A proline sits within a helix on our target, a CubicO group peptidase (beta-lactamase class C family) from Hyphomicrobiales. Around that ring lies a largely helical surface where hydrophobic and charged side chains mingle.

Here is the target's sequence: MTDLLDGQVSLSLGGDAFTLAPTLGAAMALCRAHQSFGALIDKLEAYDLPAAIDVTRAGIGLPAPGDLDARVYAAGVMNIAPDLIRFVILLANGGRSPKAEAEDKPGSRPFDA

And here is the starting design, a minibinder of 73 residues: DDEEAEILVEQMRFLAEAMDDDFLRWLVAFFVDLVREVRRSNSRRARRRYRRWRRIMRRIFRLYARRYRRRRR

Predicted structure:
């Protein structure tokens, strides 16, 4: 219900759907720019627009729309921050989705590694 | 005292059910296991990991709670 595909996050920006893929490249780019996933989550919780744009761009991974910055701003950081934090947590968990584990054993530990 | 952890678990469980969100359900289970690990081992590493995730869980709760309230009329 919340995700279309295992290990991906769907993000709506102004009615257009984008898929955030938790790739190693995205993880490296975001940690390089923001020092750690923890620091990045702190920025997203504080509704830091540049951080929100960085996460969105990294998650799309392909050439992003030329107006991505404007789309993220118009969508509202407060509205999309939960989706962005979900994506960062997937990155921190090595790209593994909790969905498959929830279906098999509710309460399993996908972050055990 | 673990009162903070119990309150946060209750809050997150409520929200996971209210939103029917498997990600939140998984987070609750993960955090409960961290609390149990601290009670069992009480190592510096376990306590540090627990404090870090307690902070993260509060942040996630705030954001998802706001989303839940906005989705309701």
């Amino acid at each position: 219900m919340t995700d279309l595909l295992d290990g991906q996050v769907s993000l709506s920006l102004g009615g257009d759907a984008f898929t955030l893929a938790p790739t190693l490249g995205a993880a490296m780019a975001l940690c390089r720019a923001h020092q750690s996933f923890g620091a990045l989550i702190d920025k997203l919780e504080a509704y830091d627009l540049p951080a929100a744009i960085d996460v969105t761009r990294a998650g799309i991974g392909l050439p992003a729309p030329g107006d991505l910055d404007a789309r993220v701003y118009a969508a509202g950081v407060m509205n999309i921050a939960p989706d962005l934090i979900r994506f960062v947590i997937l990155l921190a968990n090595g790209g593994r989705s909790p969905k498959a584990e929830a279906e098999d054993k509710p309460g399993s530990r996908p972050f055990d590694a | 005292d673990d009162e903070e952890a119990e309150i946060l678990v209750e809050q997150m469980r409520f929200l996971a059910e209210a939103m029917d969100d498997d990600f939140l359900r998984w987070l609750v289970a993960f955090f409960v296991d961290l609390v149990r690990e601290v009670r069992r081992s009480n190592s510096r590493r376990a306590r540090r990991r627990y404090r870090r995730w307690r902070r993260i869980m509060r942040r996630i709760f705030r954001l998802y709670a706001r989303r839940y309230r906005r989705r309701r009329r």

The binder's third helix runs past that proline, Pro82, and its second helix meets the target around Arg86, Ile89 and Pro98. Every structure here is predicted, and every verdict on binding comes from scoring those modelled interfaces, with nothing measured. Each candidate is made from the running best and compared with it.

We begin with I60A. Ile60, on the binder's third helix, rests against the target's Ile85 and Ile89. Predicted binding is improved, and this becomes the running best. Alanine hardly reaches either isoleucine, but the binder shifts, bringing its Leu27 and Ile56 onto the target's Ile89 and its Trp53 onto Ala92. The larger side chain may have been propping the surfaces apart.

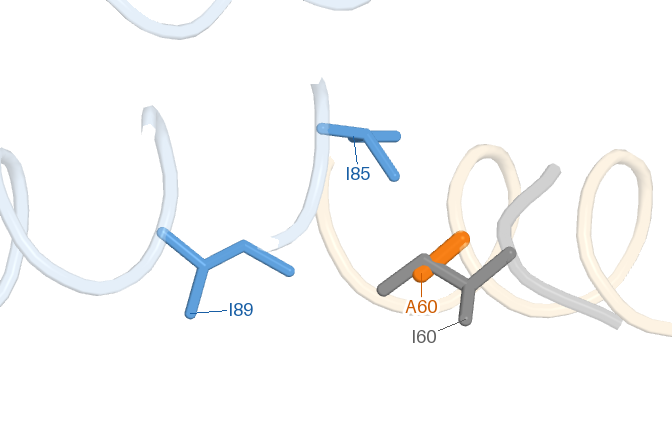
I60A beside the target's Ile85 and Ile89, with the old side chain gray, the new one orange and target residues blue. Each close-up shows one of several predicted models, with close polar atoms joined by dashes; a bond that most other predictions lack is treated as absent in the text.

Next comes R59A, one position earlier. The binder's Arg59 lies along the target's Ile41 and Glu45 and forms a salt bridge with Asp42. The change improves predicted binding, so we carry it forward. Alanine keeps only the Glu45 contact, while the binder's Arg55 settles against the target's Gly38. A close approach here is perhaps worth more than the salt bridge.

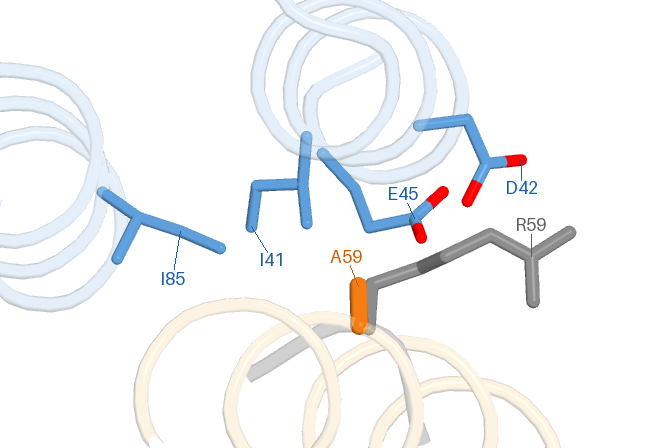
R59A with the target's Ile41, Asp42, Glu45 and Ile85.

Now consider L63F, a turn further along the helix. The binder's Leu63 nestles among the target's Glu45, Tyr47, Ala81, Pro82 and Ile85. With phenylalanine, predicted binding is reduced. The ring keeps most of those neighbours but loses Tyr47, and the binder moves, separating its Tyr64 from the target's Pro82. The space seems a poor match for a broad, rigid ring.

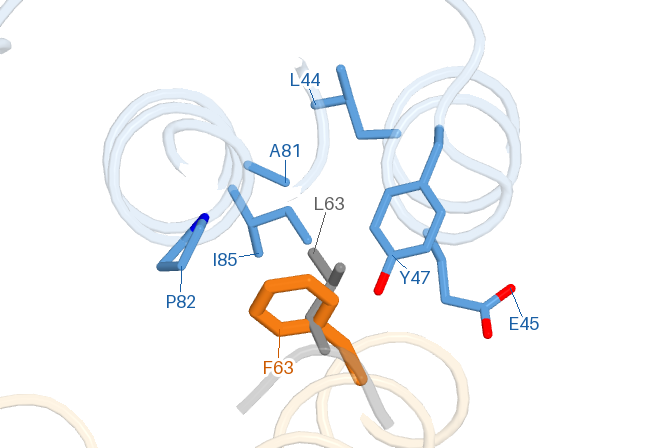
L63F among the target's Glu45, Tyr47, Ala81, Pro82 and Ile85.

W53I takes us earlier in the third helix, where the binder's Trp53 leans on the target's Ile89 and Ala92. This candidate has reduced predicted binding. Isoleucine meets the target's Phe111 instead, as do the binder's Trp26 and Phe30 in a shifted pose. Apparently those new contacts cannot replace what the tryptophan supplies.

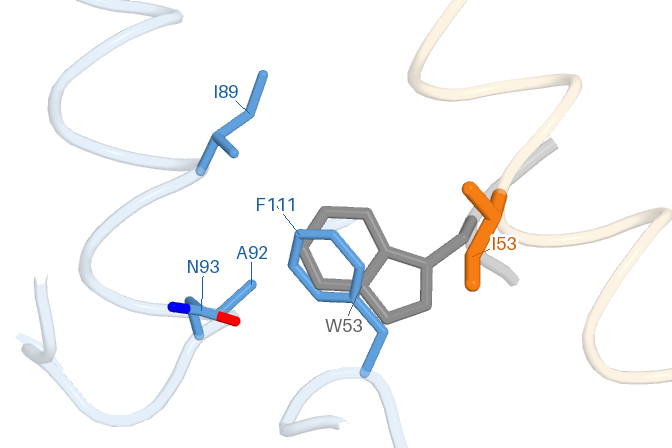
W53I with the target's Ile89, Ala92, Asn93 and Phe111.

L63D puts aspartate in place of the binder leucine that sits between the target's Tyr47, Pro82 and Ile85. Predicted binding is greatly reduced. No reliable placement of the binder emerges, so we have no new contacts to read. A plausible cause is the cost of stripping water from a charge in largely nonpolar surroundings, close to the target's own acidic Glu45.

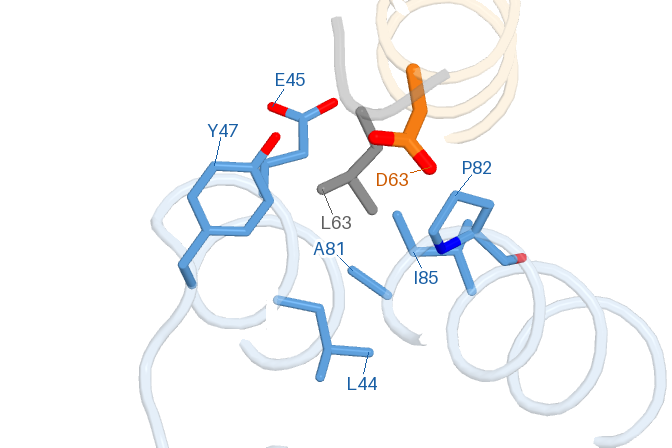
L63D among the target's Glu45, Tyr47, Ala81, Pro82 and Ile85.

With A60S, we add a hydroxyl to the binder's Ala60, which only grazes the target's Ile85 and Ile89. Predicted binding is essentially unchanged, and alanine stays. Serine touches those residues just as lightly, while the pose adjusts and trades some contacts elsewhere. Small size may matter more than polarity at this position.

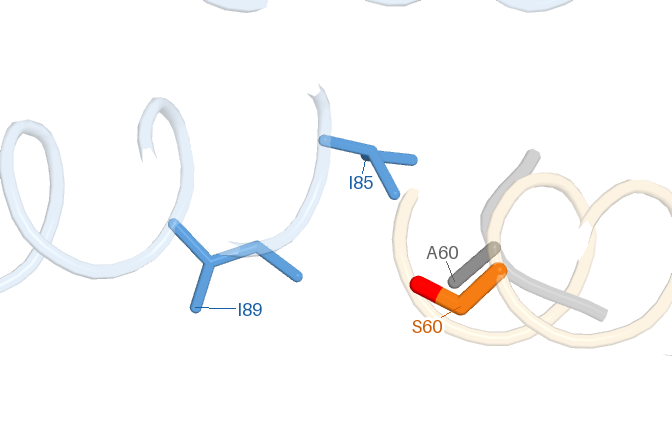
A60S beside the target's Ile85 and Ile89.

What about L63Y? The binder again gives up the leucine that contacts the target's Glu45, Tyr47, Ala81, Pro82 and Ile85. The result is a large reduction in predicted binding, and the modelled complex is too uncertain to interpret. Tyrosine presumably shares phenylalanine's trouble with shape and adds a hydroxyl that needs a partner.

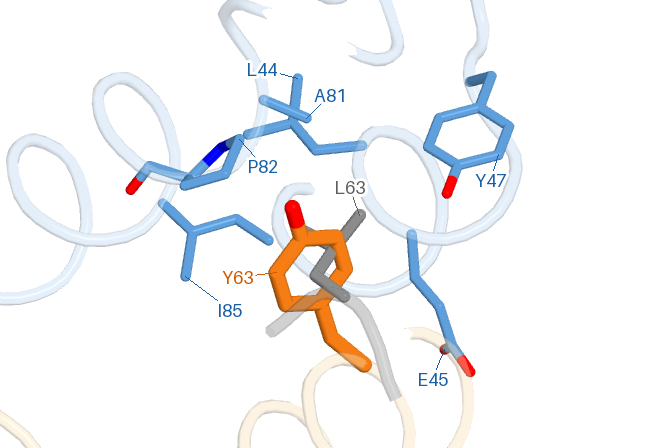
L63Y among the target's Glu45, Tyr47, Ala81, Pro82 and Ile85.

L63E exchanges that same leucine, with the same target neighbours, for glutamate, whose chain is a carbon longer than aspartate's. Predicted binding is sharply reduced. In a shifted pose, glutamate lies against the target's Tyr47, Pro82 and Ile85 and even hydrogen bonds to Tyr47. That bond probably does too little to pay for tucking a carboxylate into the interface.

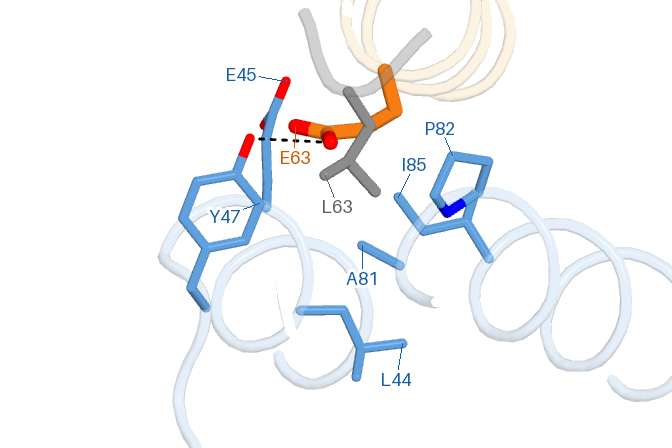
L63E among the target's Glu45, Tyr47, Ala81, Pro82 and Ile85.

D1S moves us to the loop at the binder's amino terminus, where Asp1 has no lasting contact with the target. It leaves predicted binding about the same, and the running best stands. Serine finds no partner either, which likely explains the result. A salt bridge appears elsewhere, between the binder's Arg62 and the target's Glu45, without evident benefit.

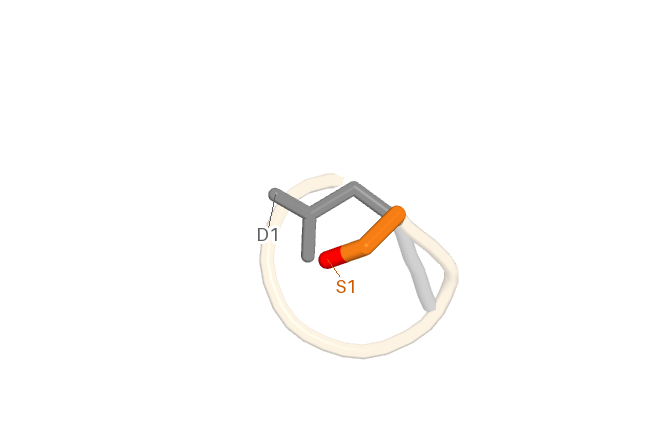
D1S, with no target residue near enough to be drawn.

Back on the third helix, I56S replaces the binder's Ile56, which presses against the target's Ile41 and Ile89. Here predicted binding is reduced. Serine just brushes Ile41 and no longer reaches Ile89, suggesting that this position needs enough nonpolar bulk to cover the target's isoleucines.

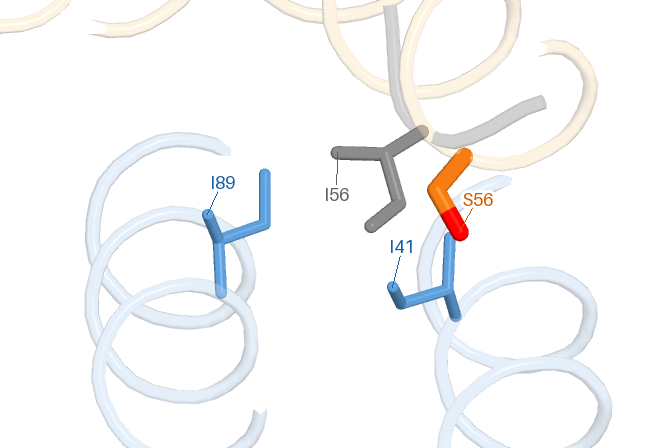
I56S beside the target's Ile41 and Ile89.

Next door is R55S. The binder's Arg55 lies over the target's Gly38 and pairs its charge with Asp42. The change reduces predicted binding. Serine makes only glancing contact with Asp42, and the likely cost is the loss of both the salt bridge and the long chain that covered the glycine.

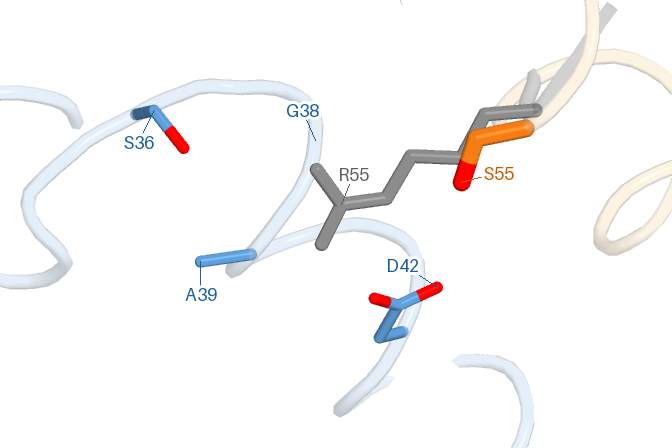
R55S with the target's Ser36, Gly38, Ala39 and Asp42.

A60I puts isoleucine back where the binder's Ala60 skims the target's Ile85 and Ile89, this time with alanine at binder position 59. Predicted binding is reduced. Isoleucine makes fuller contact with both target residues, yet the binder shifts: its Trp26 leaves the target's Ile89, its Trp53 leaves Ala92 and its Arg55 leaves Gly38. Closer packing at one spot appears to spoil the wider fit.

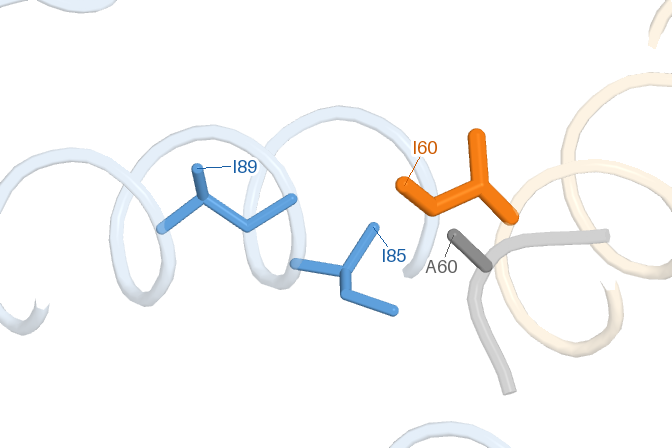
A60I beside the target's Ile85 and Ile89.

In D21T, the change falls on a binder loop, where Asp21 forms a salt bridge with the target's Arg86. We find predicted binding practically unchanged, and aspartate is retained. Threonine makes no persistent contact, so the bridge seems to contribute little, as is common for charge pairs that water can reach.

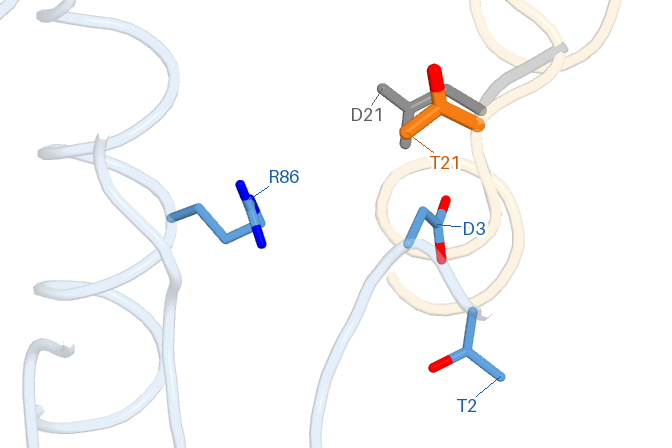
D21T with the target's Thr2, Asp3 and Arg86.

Now take A59L, at the binder alanine that rests on the target's Glu45. Predicted binding is strongly reduced. Leucine keeps Glu45 and reaches the target's Ile85, but the pose moves, and the binder's Leu63 and Arg66 lose contacts with Glu45 while its Arg55 comes off Gly38. Alanine has outperformed both arginine and leucine here, which points to limited room.

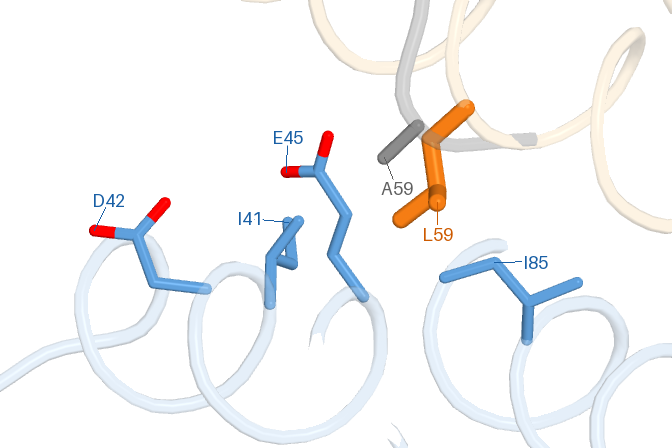
A59L with the target's Ile41, Asp42, Glu45 and Ile85.

I56Y brings an aromatic ring to the binder position where isoleucine touches the target's Ile41 and Ile89. Predicted binding is greatly improved, giving us a new running best. As the binder resettles, tyrosine holds on to Ile41 and extends to the target's Phe37, and the binder's Arg62 takes over from Arg66 in pairing with the target's Glu45. The gain plausibly comes from the ring covering hydrophobic surface beyond isoleucine's reach.

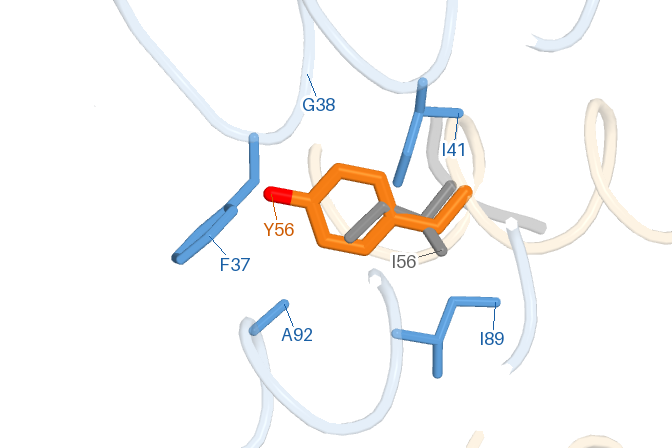
I56Y with the target's Phe37, Gly38, Ile41, Ile89 and Ala92.

W53F swaps one aromatic residue for another. In the running best, the binder's Trp53 spreads across the target's Ile89, Ala92 and Asn93. The swap leaves predicted binding reduced. Phenylalanine retains only Ala92, although the binder's Tyr56 picks up Ile89. Taken with W53I, this suggests that the breadth of tryptophan's double ring is what counts.

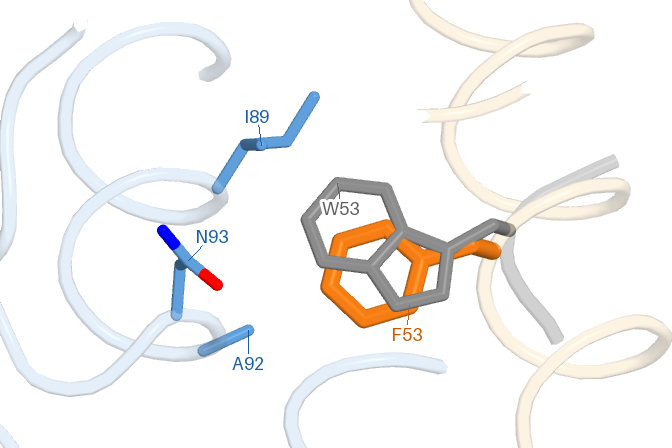
W53F with the target's Ile89, Ala92 and Asn93.

Further along the third helix we have R66A. The binder's Arg66 lies against the target's Tyr47 and hydrogen bonds to it. Predicted binding is improved, and the change joins the running best. Alanine scarcely meets Tyr47 and nothing is gained elsewhere, so the contacts do not explain this result.

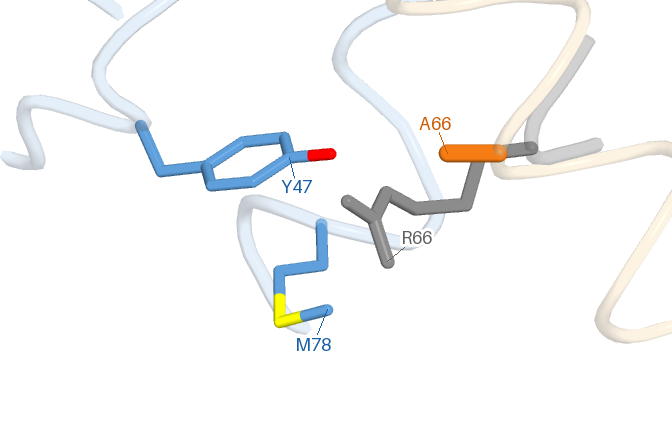
R66A beside the target's Tyr47 and Met78.

Y56H places histidine where the binder's Tyr56 now spans the target's Phe37, Ile41 and Ile89. For this candidate, predicted binding is reduced. Only the Ile41 contact survives, probably because the smaller, more polar ring covers less of the hydrophobic patch.

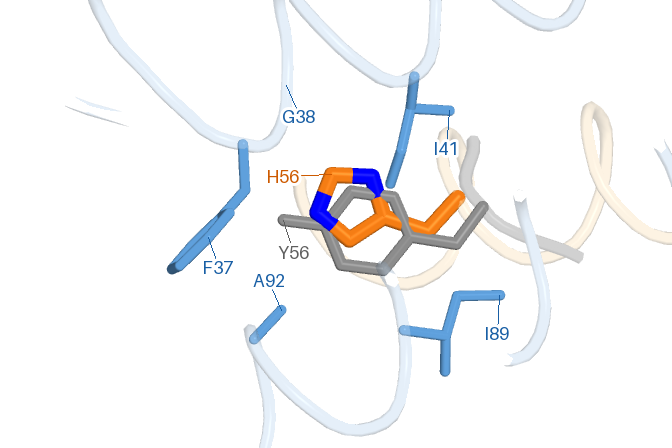
Y56H with the target's Phe37, Gly38, Ile41, Ile89 and Ala92.

L63S gives the binder a small, neutral side chain where Leu63 contacts the target's Glu45, Tyr47, Ala81, Pro82 and Ile85. Predicted binding comes out reduced. Serine touches Pro82 alone, and the binder's Tyr64 loses its hydrogen bond to that proline's backbone. Serine seems to leave empty a space that leucine fills.

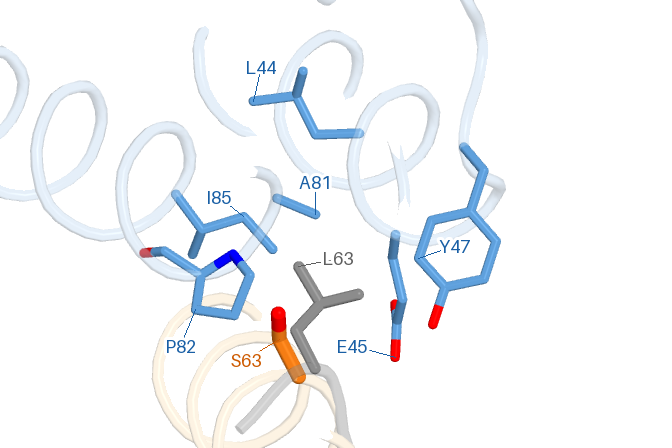
L63S among the target's Glu45, Tyr47, Ala81, Pro82 and Ile85.

The best design overall therefore carries I56Y, R59A, I60A and R66A, all on the third helix. Its predicted binding is greatly improved over the start, and its interface is modelled with confidence.

Here is its sequence: DDEEAEILVEQMRFLAEAMDDDFLRWLVAFFVDLVREVRRSNSRRARRRYRRWRRYMRAAFRLYAARYRRRRR

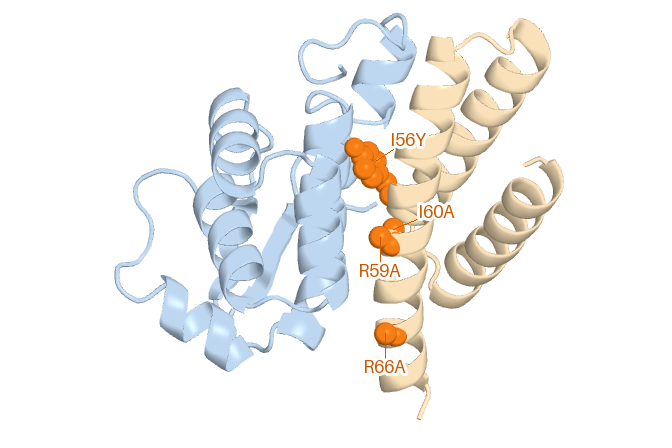
The whole final complex, with the target pale blue, the binder pale orange and the side chains that differ from the start as orange spheres.

So what does this target want? The predictions favor a helix with hydrophobic side chains matched to their sites. At binder position 63, that means leucine, fitted against the target's Tyr47, Pro82 and Ile85. At position 56 it means tyrosine, reaching across the target's Phe37, Ile41 and Ile89, and at position 53 tryptophan, over Ile89, Ala92 and Asn93. Between these anchors they favor small residues, alanine at 59 and alanine or serine at 60, which probably let the helix sit close. Alanine is also preferred to arginine at 66, for reasons that remain unclear.

Among charged residues, the predictions support keeping the binder's Arg55 against the target's Gly38 and Asp42, whereas the salt bridge from the binder's Asp21 looks dispensable. The modelled interface also has the binder's Phe23, Trp26 and Leu27 around the target's Ile89, its Arg62 paired with Glu45, and its Tyr64, Arg67 and Arg70 hydrogen bonding to the target's backbone between Met78 and Pro82, though no candidate tests these directly.

What the predictions disfavor is an acidic, aromatic or very small residue at binder position 63, a smaller side chain at 53, 55 or 56, and bulk at 59 or 60, where a contact gained locally can cost the fit of the whole helix.